Mutating a nanobody against heat shock protein 15

The target is heat shock protein 15 from Gammaproteobacteria, a small RNA-binding protein. Its site combines strands, loops and a helical stretch, and mixes small hydrophobic side chains with charged ones.

Target sequence: MSGVRLDKWLWAARFFKTRALAKKAIEGGKVHYDGARAKTSKAVEVGARIRVPQGWDTWEVEVVALSDQRRGAPEARALYRETPESEARRAREAEQRRQANQAMQHPLKRPDKKQRREIKRFMRGE

Starting nanobody (VHH) sequence: QVQLVESGGGLVQAGGSLRLSCAASGFTVSDNYMHWYRQAPGKEREWVAAIDGGDGTTHYADSVKGRFTISRDNAKNTVYLQMNSLKPEDTAVYYCNVYLLLDSGGFRDYWGQGTQVTVSS

Predicted complex (target, then binder):
Amino acid sequence: MSGVRLDKWLWAARFFKTRALAKKAIEGGKVHYDGARAKTSKAVEVGARIRVPQGWDTWEVEVVALSDQRRGAPEARALYRETPESEARRAREAEQRRQANQAMQHPLKRPDKKQRREIKRFMRGE
Amino acid sequence: QVQLVESGGGLVQAGGSLRLSCAASGFTVSDNYMHWYRQAPGKEREWVAAIDGGDGTTHYADSVKGRFTISRDNAKNTVYLQMNSLKPEDTAVYYCNVYLLLDSGGFRDYWGQGTQVTVSS
């Protein structure tokens, strides 16, 4: 099949619930095609790289297949794969958040001397 | 179990031709998009070509258009890459690839072991 329009492909891939929302995101500069701001009329090619919002994240995906039909979630997920660079960036950001959370949780985990004594008294007073 | 086995690589002089094969098992080529990628030493893996196993539609990277032809034989569950007018920059390990839904509900890339293509000047 010839290239599918970008707004239709994004809708078929379930990045957006409607083609109108996909078109709005493209026109608003939230979608990039092969590293450049995308145009709504762009025909999608297999092997292209698309940067696109996915919830609160931004994903970079490679086009694996073309479709002009919106089907179920498994079929939509078959149209693309996340690039290694995007996957690595998201993993690094998740690790940074986990390390920051661990650093902040140290004081919350250690009861002071008074709290420990109250716990011991409670355990013995049965 | 999903398996992809590439063959047909070798040493060839610039301007020559090679035909790569990818024998697939554990899934049906006719139901899937099948891909060729390549990776030269020190470079990122690069997409080369794809075929829709169902309707036979083909797609090519700009760097290989007019020189490479992807095809499949659904009866043999096999994908081919005919490489003509080879250039030294085509030197790479060539990989066959499919992206499938697992029984567990996730998606996974499957790659063959690769076949070396070396083009001498």
């Amino acid at each position: 099949m010839s290239g599918v329009r970008l707004d239709k492909w994004l809708w078929a891939a379930r990045f957006f619930k409607t083609r109108a929302l996909a078109k709005k995101a493209i026109e608003g500069g939230k979608v990039h095609y092969d590293g450049a701001r995308a145009k709504t009329s762009k025909a999608v090619e297999v092997g292209a790289r698309i940067r696109v919002p996915q919830g609160w994240d931004t994903w970079e995906v490679e086009v694996v297949a073309l479709s002009d039909q919106r089907r179920g979630a498994p079929e939509a997920r078959a149209l693309y794969r996340e690039t290694p660079e995007s996957e690595a960036r998201r993993a690094r950001e998740a690790e940074q958040r986990r390390q920051a959370n661990q650093a902040m949780q140290h004081p919350l985990k250690r009861p002071d001397k008074k709290q420990r004594r109250e716990i011991k008294r409670f355990m013995r007073g049965e | 179990q999903v398996q992809l086995v590439e063959s047909g690589g070798g040493l060839v002089q610039a301007g020559g031709s090679l035909r790569l094969s990818c024998a697939a098992s554990g899934f049906t080529v006719s139901d899937n998009y099948m891909h060729w990628y390549r990776q030269a030493p020190g470079k990122e893996r690069e997409w080369v070509a794809a075929i829709d196993g169902g309707d036979g539609t083909t797609h090519y990277a700009d760097s290989v258009k007019g020189r490479f032809t992807i095809s499949r034989d659904n009866a043999k569950n096999t994908v081919y890459l005919q490489m003509n007018s080879l250039k030294p920059e085509d030197t790479a390990v060539y990989y066959c690839n499919v992206y499938l839904l697992l029984d567990s509900g996730g998606f996974r890339d499957y790659w063959g072991q690769g076949t070396q293509v070396t083009v001498s000047s």

Residues are numbered sequentially along each chain, without an antibody numbering scheme. All structures and binding effects here are computed, and only experiments could confirm them.

At the start, the binder's CDR1 lies against target V64 and A65, and its CDR2 reaches target M1 and V46. CDR3 meets target P74, R77, A78, Y80 and R81, while the framework touches target V46, G47, E62 and R81. Every mutation is in the binder, and each mutant is made from and compared with the running best, initially the starting sequence.

1. In the event of Y99R, affinity for the target will probably fall sharply. Y99, in CDR3, packs against target V64, Y80 and R81 and hydrogen-bonds to the backbone of Y80. The mutant cannot be placed on the target with confidence. Arginine removes the ring and brings a positive charge near target R81, so this partly hydrophobic spot may be a poor home for a charge.

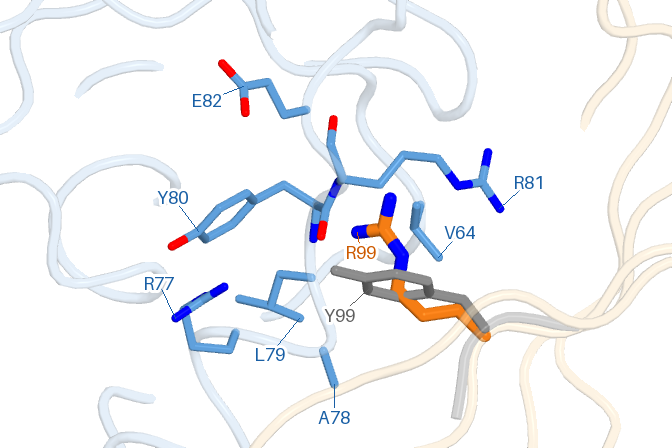
Y99R laid onto the earlier design's pose near target V64, Y80 and R81, with the old side chain gray, the new one orange and target residues blue. Dashes in these pictures mark polar contacts in a single prediction; only those that persist from model to model count as bonds in the text.

2. Applied to the running best, L101W is predicted to disfavor binding. L101, in CDR3, only grazes target P74, and with tryptophan there is no reliable binding pose. So faint a contact explains little, though the bulky indole may be hard to accommodate.

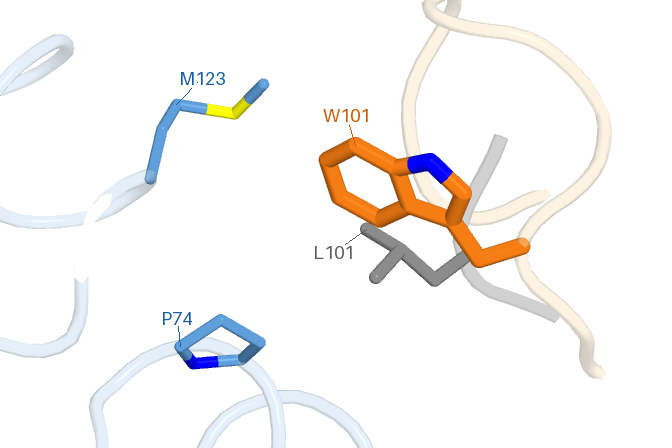
L101W with target P74 and M123.

3. Where Y33V is made, this binder's predicted affinity drops steeply. Y33, in CDR1, rests against target A65, whereas the valine mutant has no dependable pose. A short, branched side chain probably cannot cover the surface that the ring does.

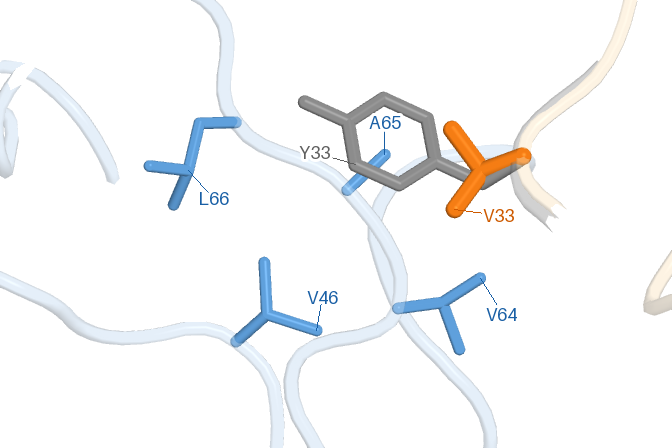
Y33V laid onto the earlier design's pose, with target V46, V64, A65 and L66.

4. Predicted affinity class for H35W+T57I: severely compromised. H35, in CDR1, packs against target V64 and hydrogen-bonds to its backbone, while T57, in CDR2, bonds to the backbone of target M1. The mutant's placement is uncertain. Tryptophan may crowd V64, and isoleucine lacks threonine's hydroxyl, but the damage cannot be assigned to either alone.

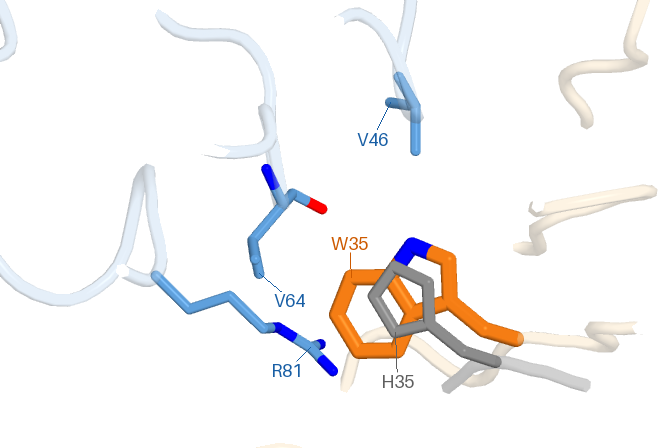
H35W with target V46, V64 and R81.

5. In the D55G mutant, the modelled interaction with the target is strengthened. D55, in CDR2, only brushes target M1, and glycine makes no lasting contact. Elsewhere, binder Y33 gains a hydrogen bond to the backbone of target L66. Removing a little-used charge and allowing more backbone freedom may let the neighboring loops settle better. D55G joins the running best.

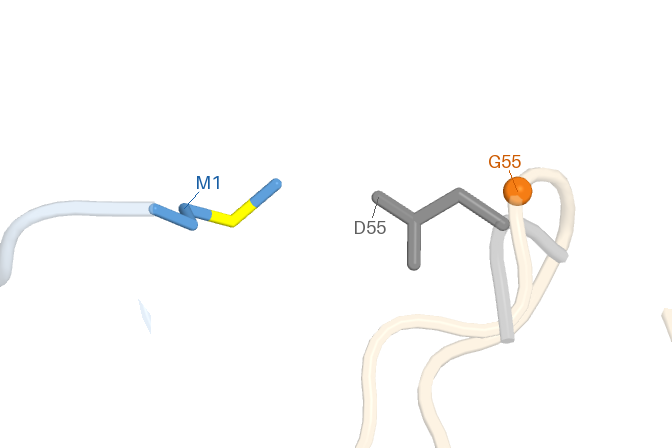
D55G with target M1.

6. In the event of Y33F, affinity will probably decrease greatly. Y33 now both packs against target A65 and bonds to the backbone of target L66. Phenylalanine keeps the ring and removes only the hydroxyl, yet no trustworthy pose emerges. This points to the hydroxyl as an important part of the contact.

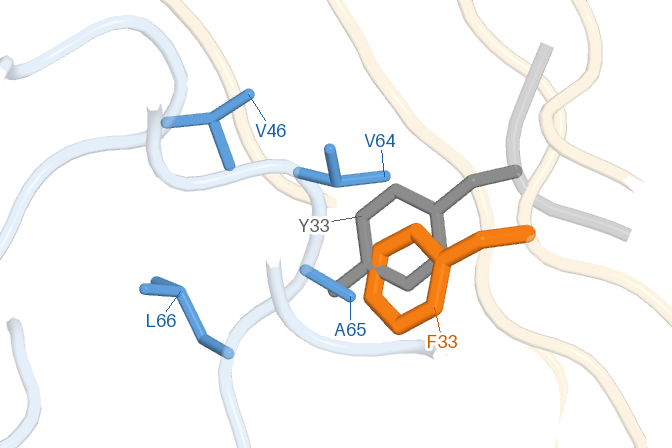
Y33F with target V46, V64, A65 and L66.

7. Applied to the running best, L101Y is predicted to be roughly binding-neutral. L101 has no persistent target contact at this stage, and tyrosine merely skims target P74. The position apparently has room for a ring smaller than tryptophan's but gains little from it. Leucine stays.

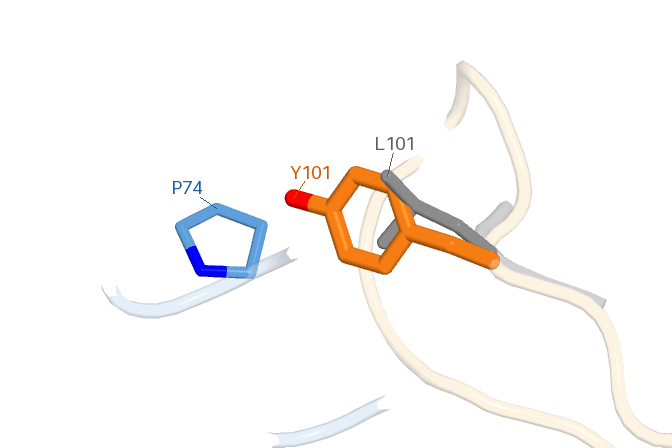
L101Y with target P74.

8. Where D109K is made, computed affinity falls a long way. D109, in CDR3, lies against target R81 and forms a salt bridge with it. The lysine mutant has no convincing pose, probably because reversing the charge turns attraction into repulsion.

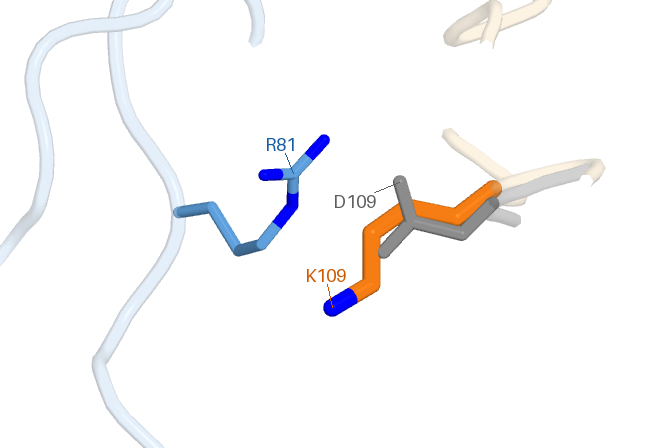
D109K laid onto the earlier design's pose, with target R81.

9. Predicted affinity class for G53P: improved. Neither glycine nor proline at this CDR2 position holds a contact with the target, so contacts do not explain the gain. Proline restricts the backbone and may steady the loop in a shape suited to binding. The running best now carries D55G+G53P.

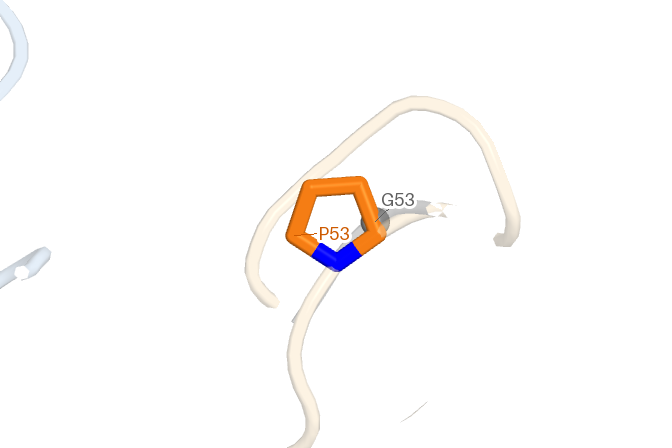
G53P, with no target residue close enough to be drawn.

10. In the Y33V mutant, now built on D55G+G53P, the modelled interaction is greatly weakened. Tyrosine packs against target A65 and bonds to the backbone of target L66, whereas valine scarcely reaches target V64 and A65. The CDR2 changes do not rescue this mutation, which seems to lack both the reach and the polar tip needed here.

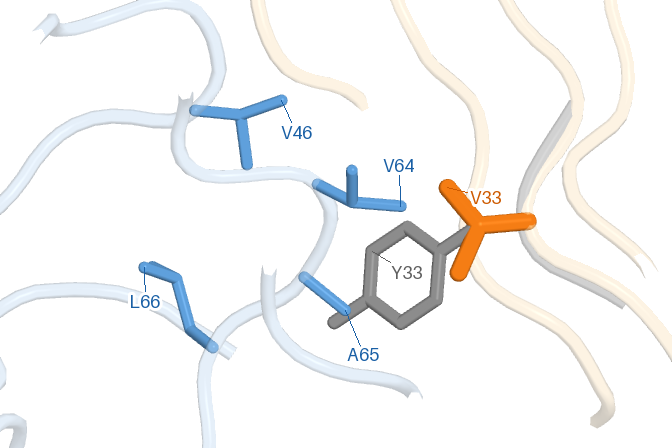
Y33V with target V46, V64, A65 and L66.

11. In the event of A50W, affinity will probably be much lower. A50, in CDR2, lightly touches target V46, and the tryptophan mutant cannot be positioned reliably. A light contact need not mean spare room: binder W47 and H59 already pack against V46, and another large ring may crowd them.

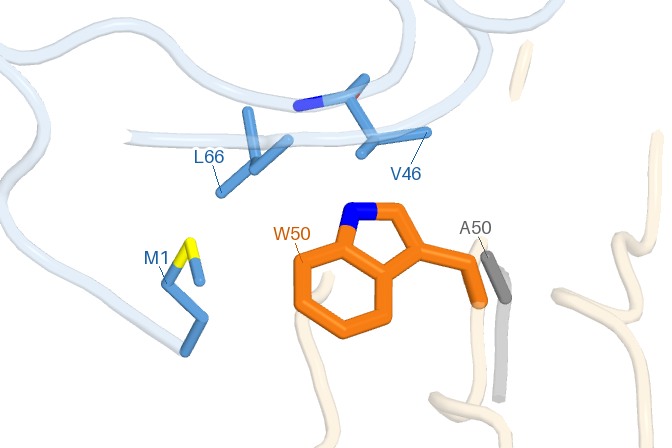
A50W with target M1, V46 and L66.

12. Applied to the running best, Y33L is predicted to disfavor binding strongly. Tyrosine's contacts with target A65 and L66 give way to an uncertain pose. Leucine is longer than valine but has no ring and cannot hydrogen-bond through its side chain. Together with Y33F, this suggests that hydrophobicity alone is insufficient here.

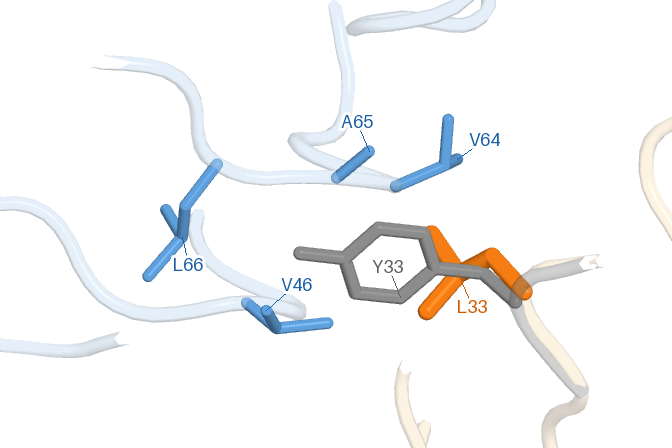
Y33L laid onto the earlier design's pose, with target V46, V64, A65 and L66.

13. Where D52V is made, expected affinity plunges. In the running best, D52 of CDR2 hydrogen-bonds to the backbone of target M1. Valine's side chain cannot do so, and the mutant lacks a credible pose. Unlike nearby D55, this aspartate appears to help secure the target's N-terminus.

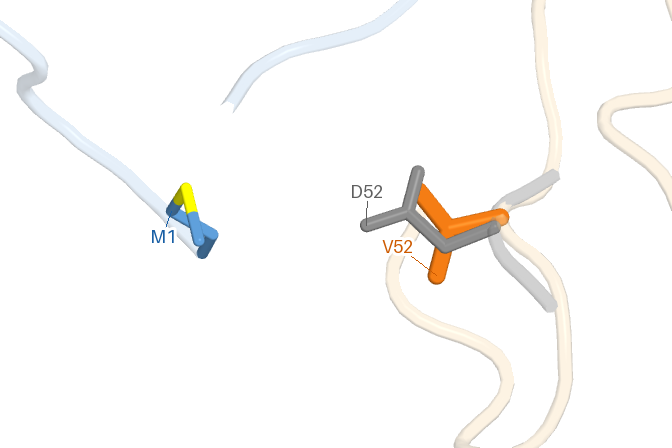
D52V with target M1.

14. Predicted affinity class for H35E+H59V: badly compromised. H35 packs and hydrogen-bonds at target V64, and H59, in CDR2, packs against target V46. Without these histidines, the binding pose is unresolved. Glutamate puts a charge beside a hydrophobic residue and valine shortens the reach toward V46, so either or both could be responsible.

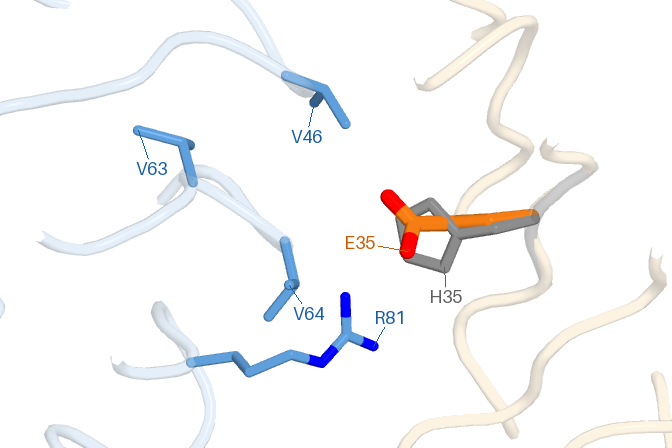
H35E laid onto the earlier design's pose, with target V46, V63, V64 and R81.

15. In the Y99L+F107R mutant, the modelled interaction is strengthened. Both positions are in CDR3. Y99, which by now packs only against target V64, becomes a leucine resting on target A78. F107 packs against target P74, R77 and A78, while its arginine replacement lies along R77 and hydrogen-bonds to the backbone of R77 and Y80. Binder L101 also gains packing against target E75. Arginine is well suited to donating bonds to backbone carbonyls, and leucine may take over some hydrophobic coverage from phenylalanine. Neither mutation is tested alone, so the gain belongs to the pair, and both enter the running best.

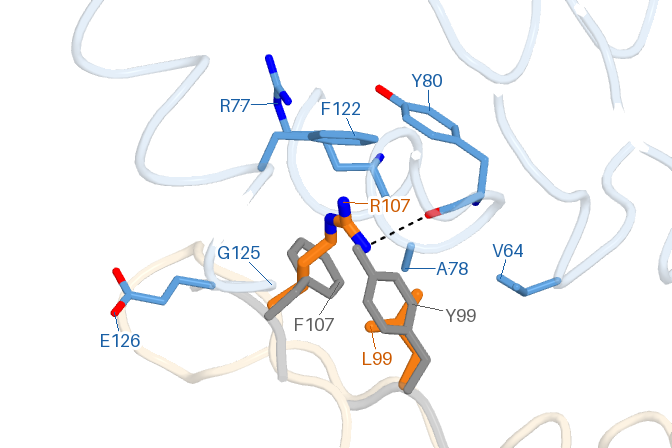
Y99L+F107R with target V64, R77, A78 and Y80.

16. In the event of L99D+R107Y, affinity will probably decline steeply. L99 packs against target A78, and R107 bonds to the backbone of target R77 and Y80. The mutant has no well-defined pose. Aspartate puts a charge on a hydrophobic contact, and tyrosine is unlikely to reproduce arginine's bonding, though their effects cannot be separated.

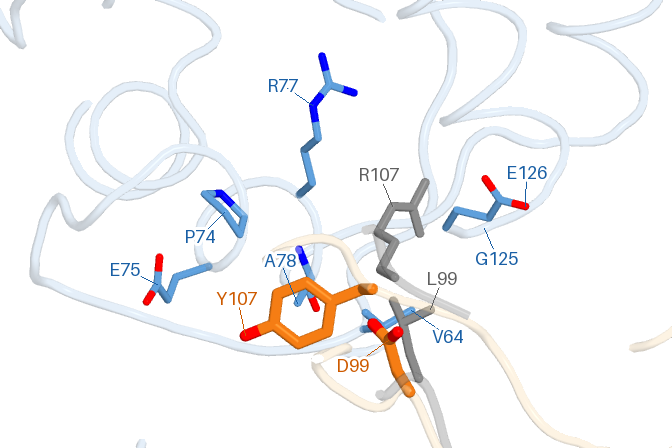
L99D+R107Y laid onto the earlier design's pose, with target V64, R77 and A78 among the residues drawn.

The best design overall carries G53P+D55G+Y99L+F107R. It is predicted to bind far better than the starting nanobody, with a confidently modelled interface.

Final sequence: QVQLVESGGGLVQAGGSLRLSCAASGFTVSDNYMHWYRQAPGKEREWVAAIDPGGGTTHYADSVKGRFTISRDNAKNTVYLQMNSLKPEDTAVYYCNVLLLLDSGGRRDYWGQGTQVTVSS

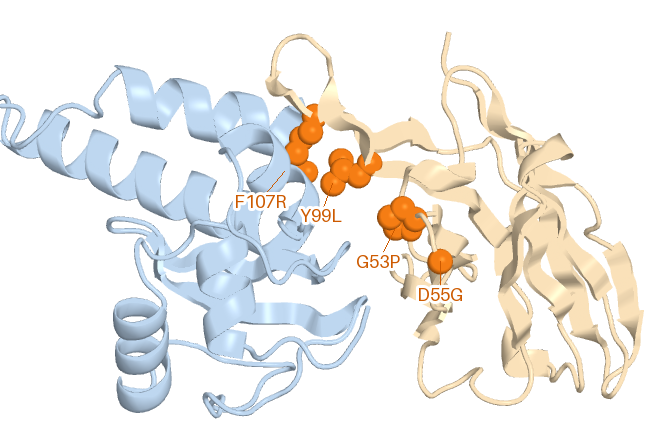
The whole final complex, with the target pale blue, the binder pale orange and side chains that differ from the start as orange spheres.

Against this target, the predictions favor hydrogen bonds to exposed backbone, supported by closely fitted packing. Binder position 33 prefers tyrosine, with its ring on target A65 and its hydroxyl available to target L66. D52 and T57 bond to target M1, H35 to target V64, and R107 to target R77 and Y80. Target R81 calls for an acidic partner at binder 109, alongside hydrogen bonds from N97 and Y37, the latter also engaging target E62. Binder W47 and H59 cover target V46, while L99 and L101 supply hydrophobic packing around target A78. The support for 35, 57, 59 and 107 comes from paired mutations, and Y37, W47 and N97 are never varied.

The predictions also favor proline at binder 53 and glycine at 55, probably for loop shape. They argue against purely hydrophobic replacements at 33 and 52, tryptophan at 50 or 101, a positive charge at 109 and, more tentatively, any charge at 99.